# Substitutions in a minibinder against a Lactobacillaceae metallo-hydrolase

The surface covered by the binder was made up of helices, neighboring strands and loops of an M20/M25/M40 family metallo-hydrolase from Lactobacillaceae, represented here by what may be a single domain. Nothing was assayed: all structures and effects on binding were computed.

Target: MTIDDYVRENQQQFINLLANFVSQKSLSQTGEGIQTTVKFLKELLEQFIHAKVEIIETAGNPIIIATLSPEKDNEYLFYGHYDVQLPGKLAEWKVKPFKLTQRDGRLYGRGTGDNKGQLVAQICGFYVYQQLYGELPFTARILIEGEGRLEVRTSFKQFVP

Starting binder, 89 residues: QKEKEKERKEKIEELLEIIEEIGKTYGDISPEVIELLKKIIKNAHSPESFPAAVNKFAEEYVEKNNIEVMIMFYILLIVAGALDEKDEQ

The two are predicted to dock like this:
Amino acid sequence: MTIDDYVRENQQQFINLLANFVSQKSLSQTGEGIQTTVKFLKELLEQFIHAKVEIIETAGNPIIIATLSPEKDNEYLFYGHYDVQLPGKLAEWKVKPFKLTQRDGRLYGRGTGDNKGQLVAQICGFYVYQQLYGELPFTARILIEGEGRLEVRTSFKQFVP
Amino acid sequence: QKEKEKERKEKIEELLEIIEEIGKTYGDISPEVIELLKKIIKNAHSPESFPAAVNKFAEEYVEKNNIEVMIMFYILLIVAGALDEKDEQ
């Protein structure tokens, strides 16, 4: 079974994961939905890809660190953020921003392009690797922060050795 | 050693074919993105390429909103990293 065949055969499962993530109101400006989003991601990371998950409370929104294959010699850092900006005026949206909508083979919803789509893609990539090849030969750490839409780039370097 | 090299070469060729299929199937992917993916796979032994390439591709591809292509990209990067680790042992 090729990678391409596996992804296509499981496409609906991956779209459903993205739909669940997009439905989380993870608004960094207001704090609405942050705690439920963190809980959602922790459960997803633990159950779907069997990661060891650490939640780091900060003065701002929590940071999630997921670790896969912790005993390996080399380590790679993967990055994402779970927060989104406030939607613009809702009357200007063609669809509801927190409901994933598929049209003409494309996915629409708040955060699908920054950064929930990329984050789900990373998580699904690890899942597919595990299903086809088994345990990673390297340690992967996935750092997921809640202030990506609030100019917090500098603080991330402080958590990466 | 010879069988490890043959298996690795076959895997690399498979990944390159998948990248070509991505380009044909998702016609709105720029040729520059396709060439970057090919570079990453061909240069799996380059230690400076993986983290930076992952971040740059993710930022550049955000405009496509195509989850399947993004998933395949990350799988390819993970596999390329795995191939690099086997060569160091």

Each trial made one substitution in the incumbent, the best design up to that point. Substituted residues belong to the binder, and their contact partners to the target.

## Glu85→Val

Glu85 lay in a loop of the starting binder, which could not be placed reliably on the target. The interface after Glu85→Val was predicted to be more stable, and the variant became the incumbent. Valine rested against Asn74, Pro137 and Phe138, a largely nonpolar patch that probably suited it better than a carboxylate.

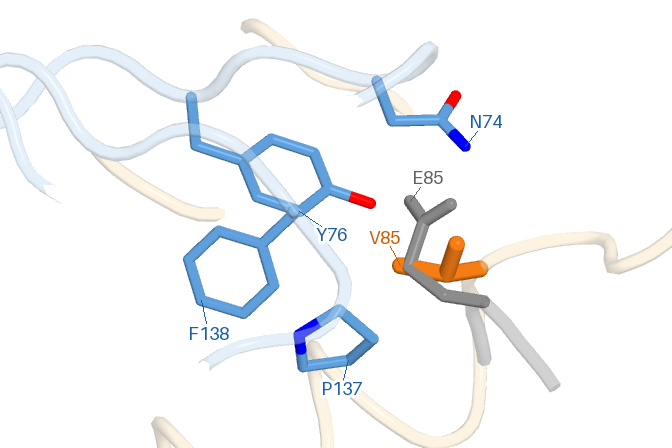
Glu85→Val near target Asn74, Pro137 and Phe138, with the old side chain gray, the new one orange and target residues blue. Only one of the repeated predictions is pictured each time, with dashes for its possible hydrogen bonds; the text counts only contacts that most of the models share.

## Ala82→Gln

Ala82, in helix 4, touched Tyr129 and Pro137. Set against the incumbent, the variant was far inferior in predicted binding and was dropped. No dependable pose emerged, perhaps because a long polar side chain could not fit where a methyl group had.

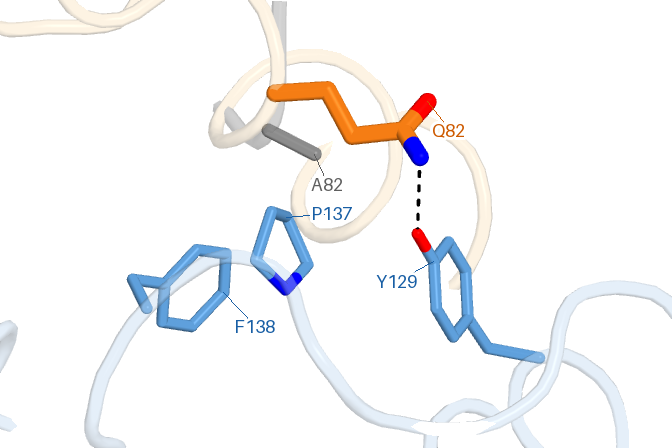
Ala82→Gln near target Tyr129, Pro137 and Phe138.

## Ile78→Trp

Ile78, in helix 4, lay against Gly125, Phe126 and Tyr129. Modelled binding with tryptophan worsened sharply, so isoleucine stayed. The binder's placement became uncertain, suggesting that the indole was too bulky to sit against this target helix.

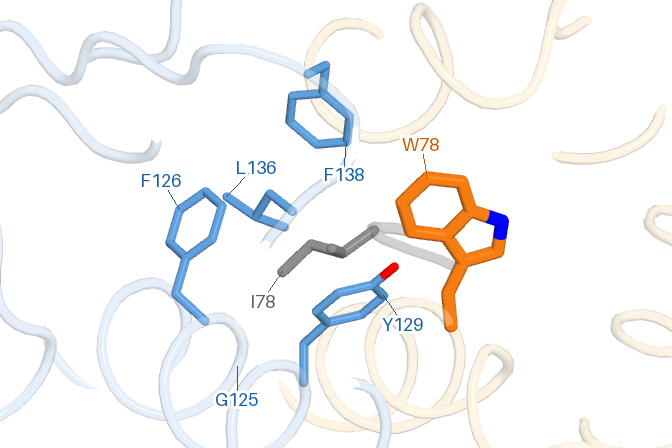
Ile78→Trp laid onto the earlier design's pose, near target Gly125, Phe126 and Tyr129.

## Ile67→Leu

Ile67, in helix 4, contacted Ile15, Leu107 and Ala121. Leucine sent computed binding up and was carried forward. It kept Ile15 and Ala121, exchanging Leu107 for Phe14, Leu18 and Val120, while binder Gly81 gained a backbone hydrogen bond to Tyr76. Branching farther from the backbone probably let leucine fill this hydrophobic pocket better.

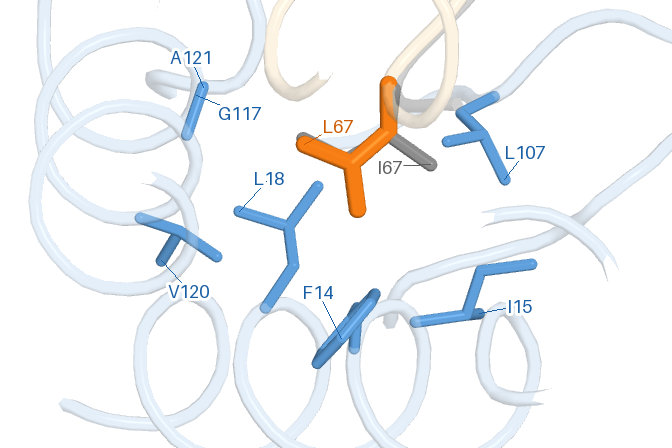
Ile67→Leu near target Phe14, Ile15, Leu18, Val120 and Ala121.

## Ile71→Leu

One turn along, Ile71 nestled among Val7, Phe14, Ala121 and Cys124. Leucine appeared to impair predicted binding severely and was rejected. The model no longer settled on a pose. Since the two side chains are isomers, shape was the likely issue.

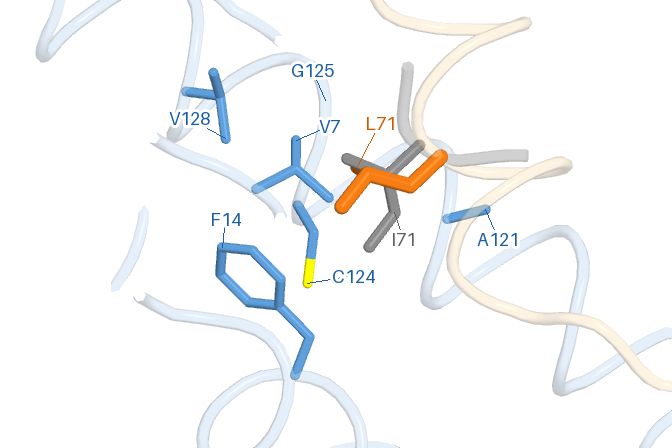
Ile71→Leu near target Val7, Phe14, Ala121 and Cys124.

## Ile75→Thr

Ile75, in helix 4, touched Ile3, Gly125 and Val128. The modelled interface with threonine was more stable, and this design became the incumbent. Thr75 retained Ile3 and Val128. Elsewhere, binder Ile18 reached Asp4, binder Lys64 reached Gly113, and binder Asp28 formed a salt bridge with Arg106, although contacts from binder Val62 and Met70 were lost. The smaller side chain may have let the binder settle differently.

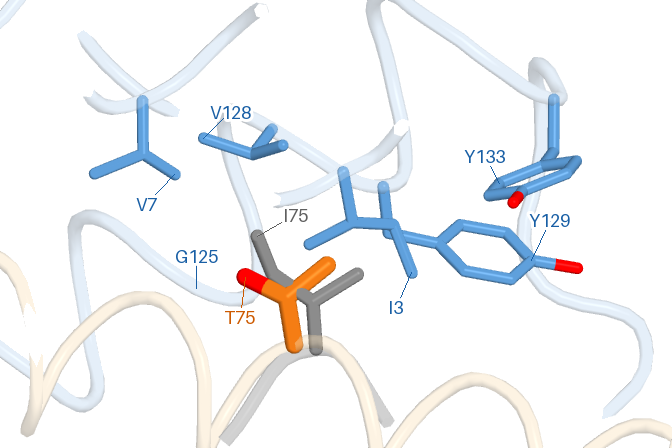
Ile75→Thr near target Ile3, Gly125 and Val128.

## Gly81→Leu

Gly81, in helix 4, hydrogen-bonded to Tyr76 through its backbone. The leucine variant was inferior to the incumbent in predicted binding and was set aside. Leucine touched Tyr76 and Phe138, but the hydrogen bond disappeared, binder Pro47 left Tyr76, and binder Phe50 left both Tyr76 and Phe78. The added bulk may have displaced these neighbors from the target strand.

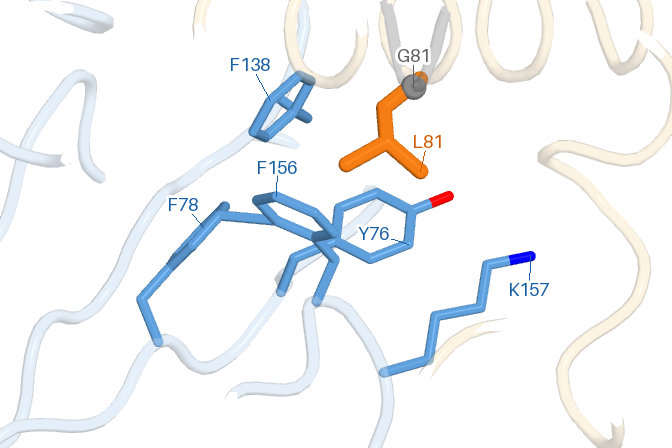
Gly81→Leu near target Tyr76, Phe78 and Phe138.

## Phe50→Met

Phe50, in helix 3, leaned on Tyr76 and Phe78. Computed binding with methionine worsened, and phenylalanine was kept. Met50 reached only Phe78, while binder Pro51 lost Tyr76 and binder Val54 lost Phe78. A flat ring probably matched this aromatic pair better than a flexible chain.

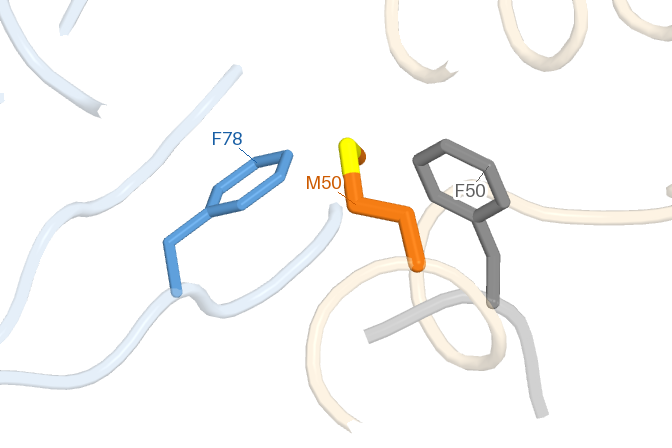
Phe50→Met near target Phe78, with the old binder laid onto the new pose.

## Ile78→Leu

Ile78 still faced Gly125, Phe126 and Tyr129. Leucine left predicted binding about flat, and the incumbent stood. It touched the same residues, with gains and losses elsewhere. Taken with the tryptophan trial, this suggested that size mattered more here than branching.

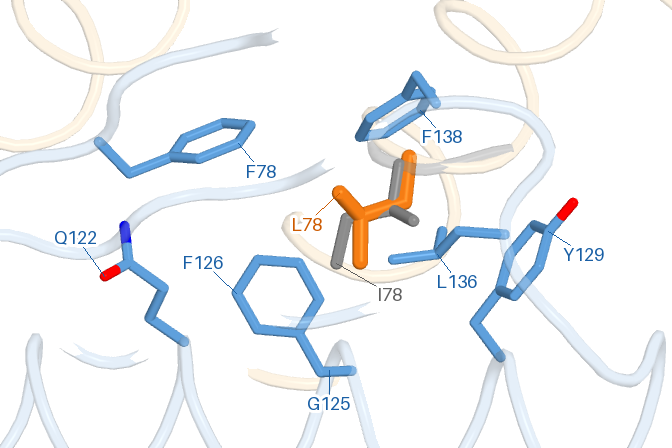
Ile78→Leu near target Gly125, Phe126 and Tyr129.

## Leu76→Phe

Leu76, in helix 4, contacted Ile3. Phenylalanine appeared to impair modelled binding greatly and was discarded. It still touched Ile3, but the pose shifted, separating binder Ile18 from Asp4, binder Tyr26 from Arg8 and binder Asp28 from Arg106. The ring may have been too large for the original arrangement.

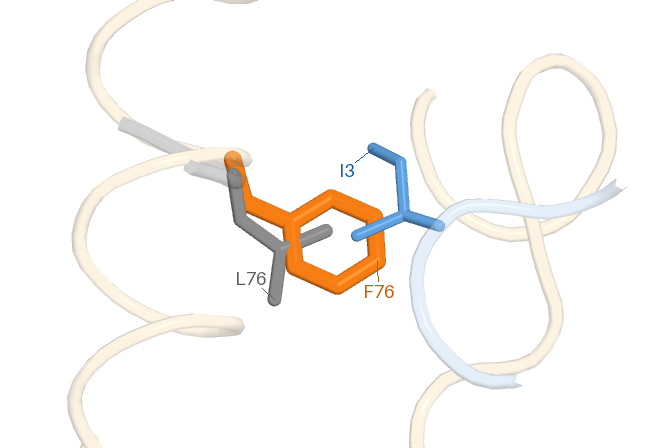
Leu76→Phe near target Ile3.

## Val79→Met

Val79, in helix 4, sat against Tyr129 and Tyr133. The interface with methionine was predicted to be much less stable, so valine remained. Both tyrosines stayed in contact, but binder Ile18, Phe50 and Lys64 each lost a partner. The longer chain possibly pushed the helix outward, though the local contacts did not explain so large a drop.

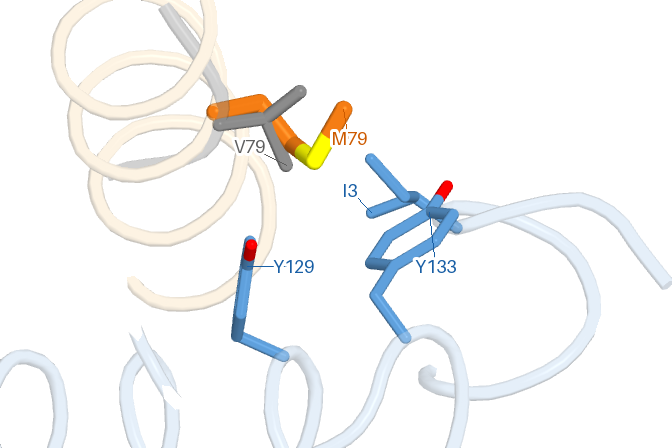
Val79→Met near target Tyr129 and Tyr133.

## Met70→Phe

Met70, in helix 4, lay over Gly117 and Gln118. Compared with the incumbent, the variant was inferior in computed binding and was not kept. Phenylalanine touched Ala121 instead, and binder Phe50 and Pro51 lost Tyr76. A rigid ring probably followed this stretch of helix less well than flexible methionine.

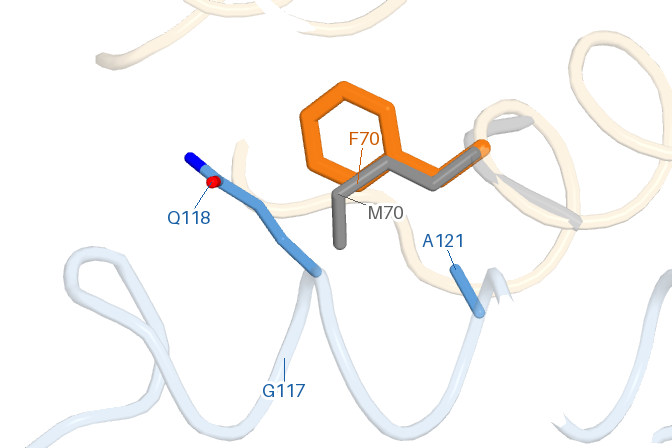
Met70→Phe near target Gly117, Gln118 and Ala121.

## Ile22→Leu

Ile22, in helix 1, only grazed Asp4. Predicted binding with leucine worsened greatly, and the substitution was dropped. Leu22 had no persistent partner, and binder Ile18, Pro47 and Pro51 lost contacts. So faint an original contact hardly explained the result, which may have reflected packing within the binder.

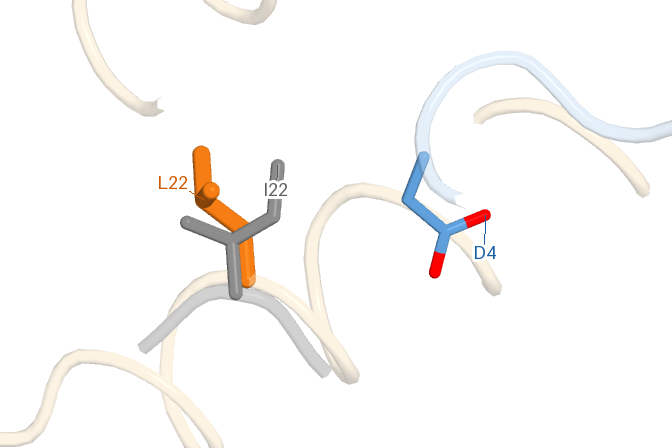
Ile22→Leu near target Asp4.

## Glu68→Leu

Glu68, in helix 4, hydrogen-bonded to Gln11. Leucine brought modelled binding down and was rejected. It touched Val7 and Gln11, but its side chain could not hydrogen-bond, plausibly leaving the glutamine amide without a polar partner. Binder Tyr26 and Asp28 also lost their links to Arg8 and Arg106.

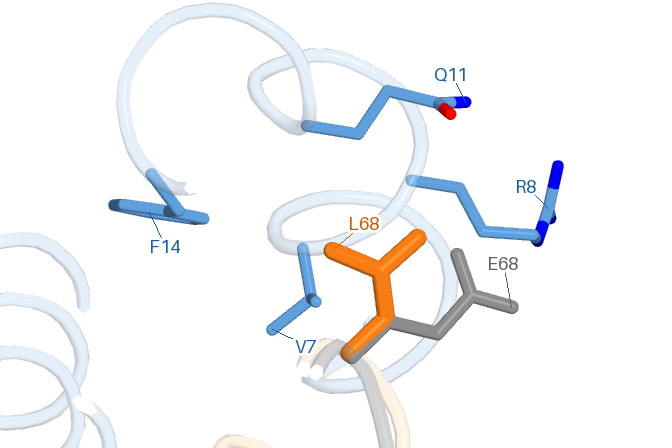
Glu68→Leu near target Val7 and Gln11.

## Glu68→Asp

Glu68, with its bond to Gln11, was next shortened to aspartate. This appeared to have little effect on predicted binding, and the incumbent stayed. Asp68 kept the bond and touched Val7 and Gln11. The Arg8 and Arg106 links vanished here too, making the missing Gln11 bond a likelier reason for leucine's result.

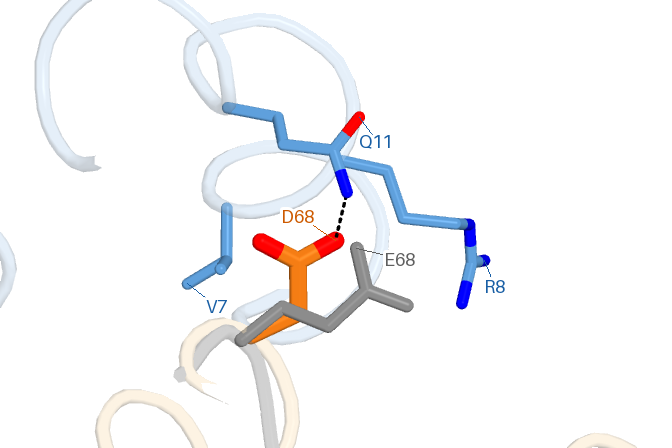
Glu68→Asp near target Val7, Arg8 and Gln11.

## Leu15→Gly

Leu15, in helix 1, brushed Ile3. The computed interface with glycine was far less stable, so leucine was retained. Gly15 made no lasting contact, and interactions changed across the interface. Glycine favors helices poorly and can leave a cavity, so the cost may have arisen in the binder's own fold.

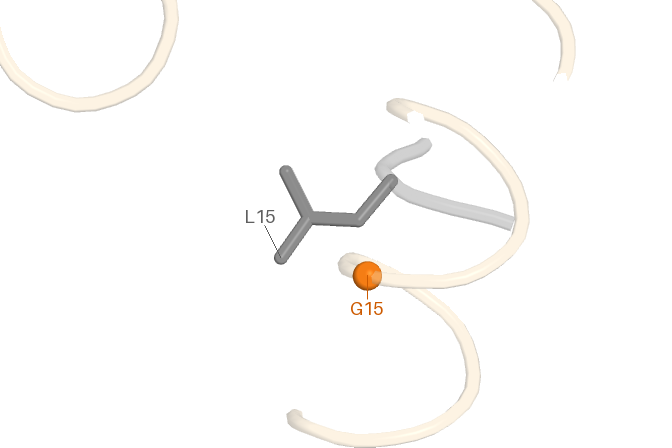
Leu15→Gly, with the old binder laid onto the new pose and no target residue close enough to draw.

## Ala58→Met

Ala58, in helix 3, had no consistent target partner. Set against the incumbent, the methionine variant was superior in predicted binding and replaced it. Met58 just reached Gln118. Binder Pro51 gained Phe78 as binder Val54 lost it, and binder Leu67 lost Leu107. These small changes offered no clear explanation.

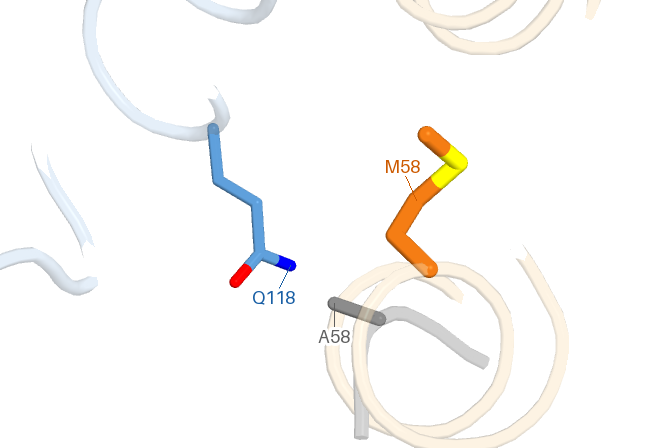
Ala58→Met near target Gln118.

## Asn65→Phe

Asn65, in a loop, hydrogen-bonded to Arg106 and lay against it and Leu107. Modelled binding with phenylalanine worsened, and asparagine stayed. The ring contacted Leu18, Leu107 and Gly117 but gave up Arg106, while binder Lys64 lost Gly113 and Gln118. The new nonpolar contacts apparently did not repay those losses.

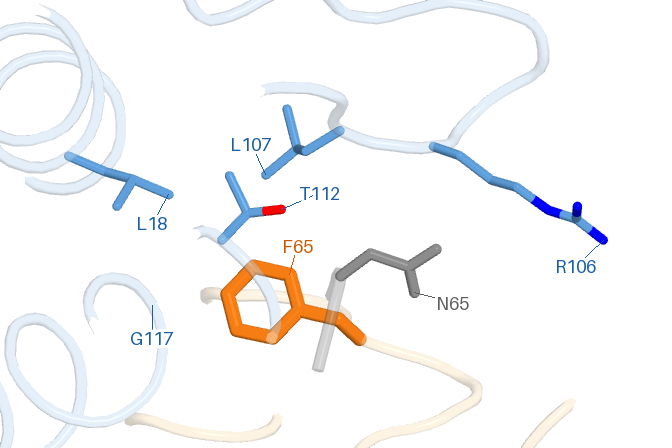
Asn65→Phe near target Leu18, Arg106 and Leu107.

## What the target favored

The best design carried Ala58→Met + Ile67→Leu + Ile75→Thr + Glu85→Val. Its predicted binding was far better than that of the start, and its interface was modelled with confidence.

Final binder: QKEKEKERKEKIEELLEIIEEIGKTYGDISPEVIELLKKIIKNAHSPESFPAAVNKFMEEYVEKNNLEVMIMFYTLLIVAGALDVKDEQ

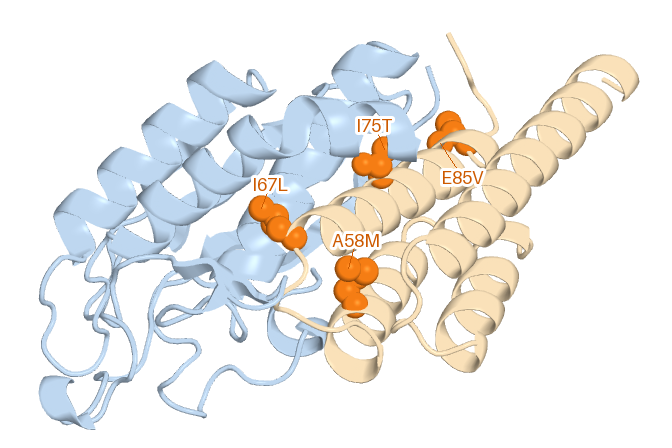
The final complex, with the target pale blue, the binder pale orange and side chains differing from the start as orange spheres.

The predictions favored an interface carried by binder helix 4, with closely sized side chains. Binder Leu67 and Ile71 suited the hydrophobic surface around target Phe14 and Ala121, with flexible Met70 alongside. Farther along the binder, the preferences were threonine at 75 against target Ile3 and Val128, leucine at 76, isoleucine or leucine at 78, and compact Val79 and Ala82 against target Tyr129. Binder Val85 suited target Pro137 and Phe138.

Around target Tyr76, the predictions favored aromatic Phe50 and side-chain-free Gly81 on the binder. Polar partners were preferred at the edge: binder Asn65 for target Arg106, and glutamate or aspartate at 68 for target Gln11. Methionine was favored at binder position 58, for unclear reasons.

The predictions argued against the bulkier residues tried at binder positions 70, 76, 78, 79, 81 and 82, and against nonpolar replacements at 65 and 68. They also favored leaving binder Leu15 and Ile22 alone, despite their slight contact with the target. Even exchanging isoleucine for leucine depended on the site: it was predicted to help at 67, change little at 78, and cost heavily at 22 and 71.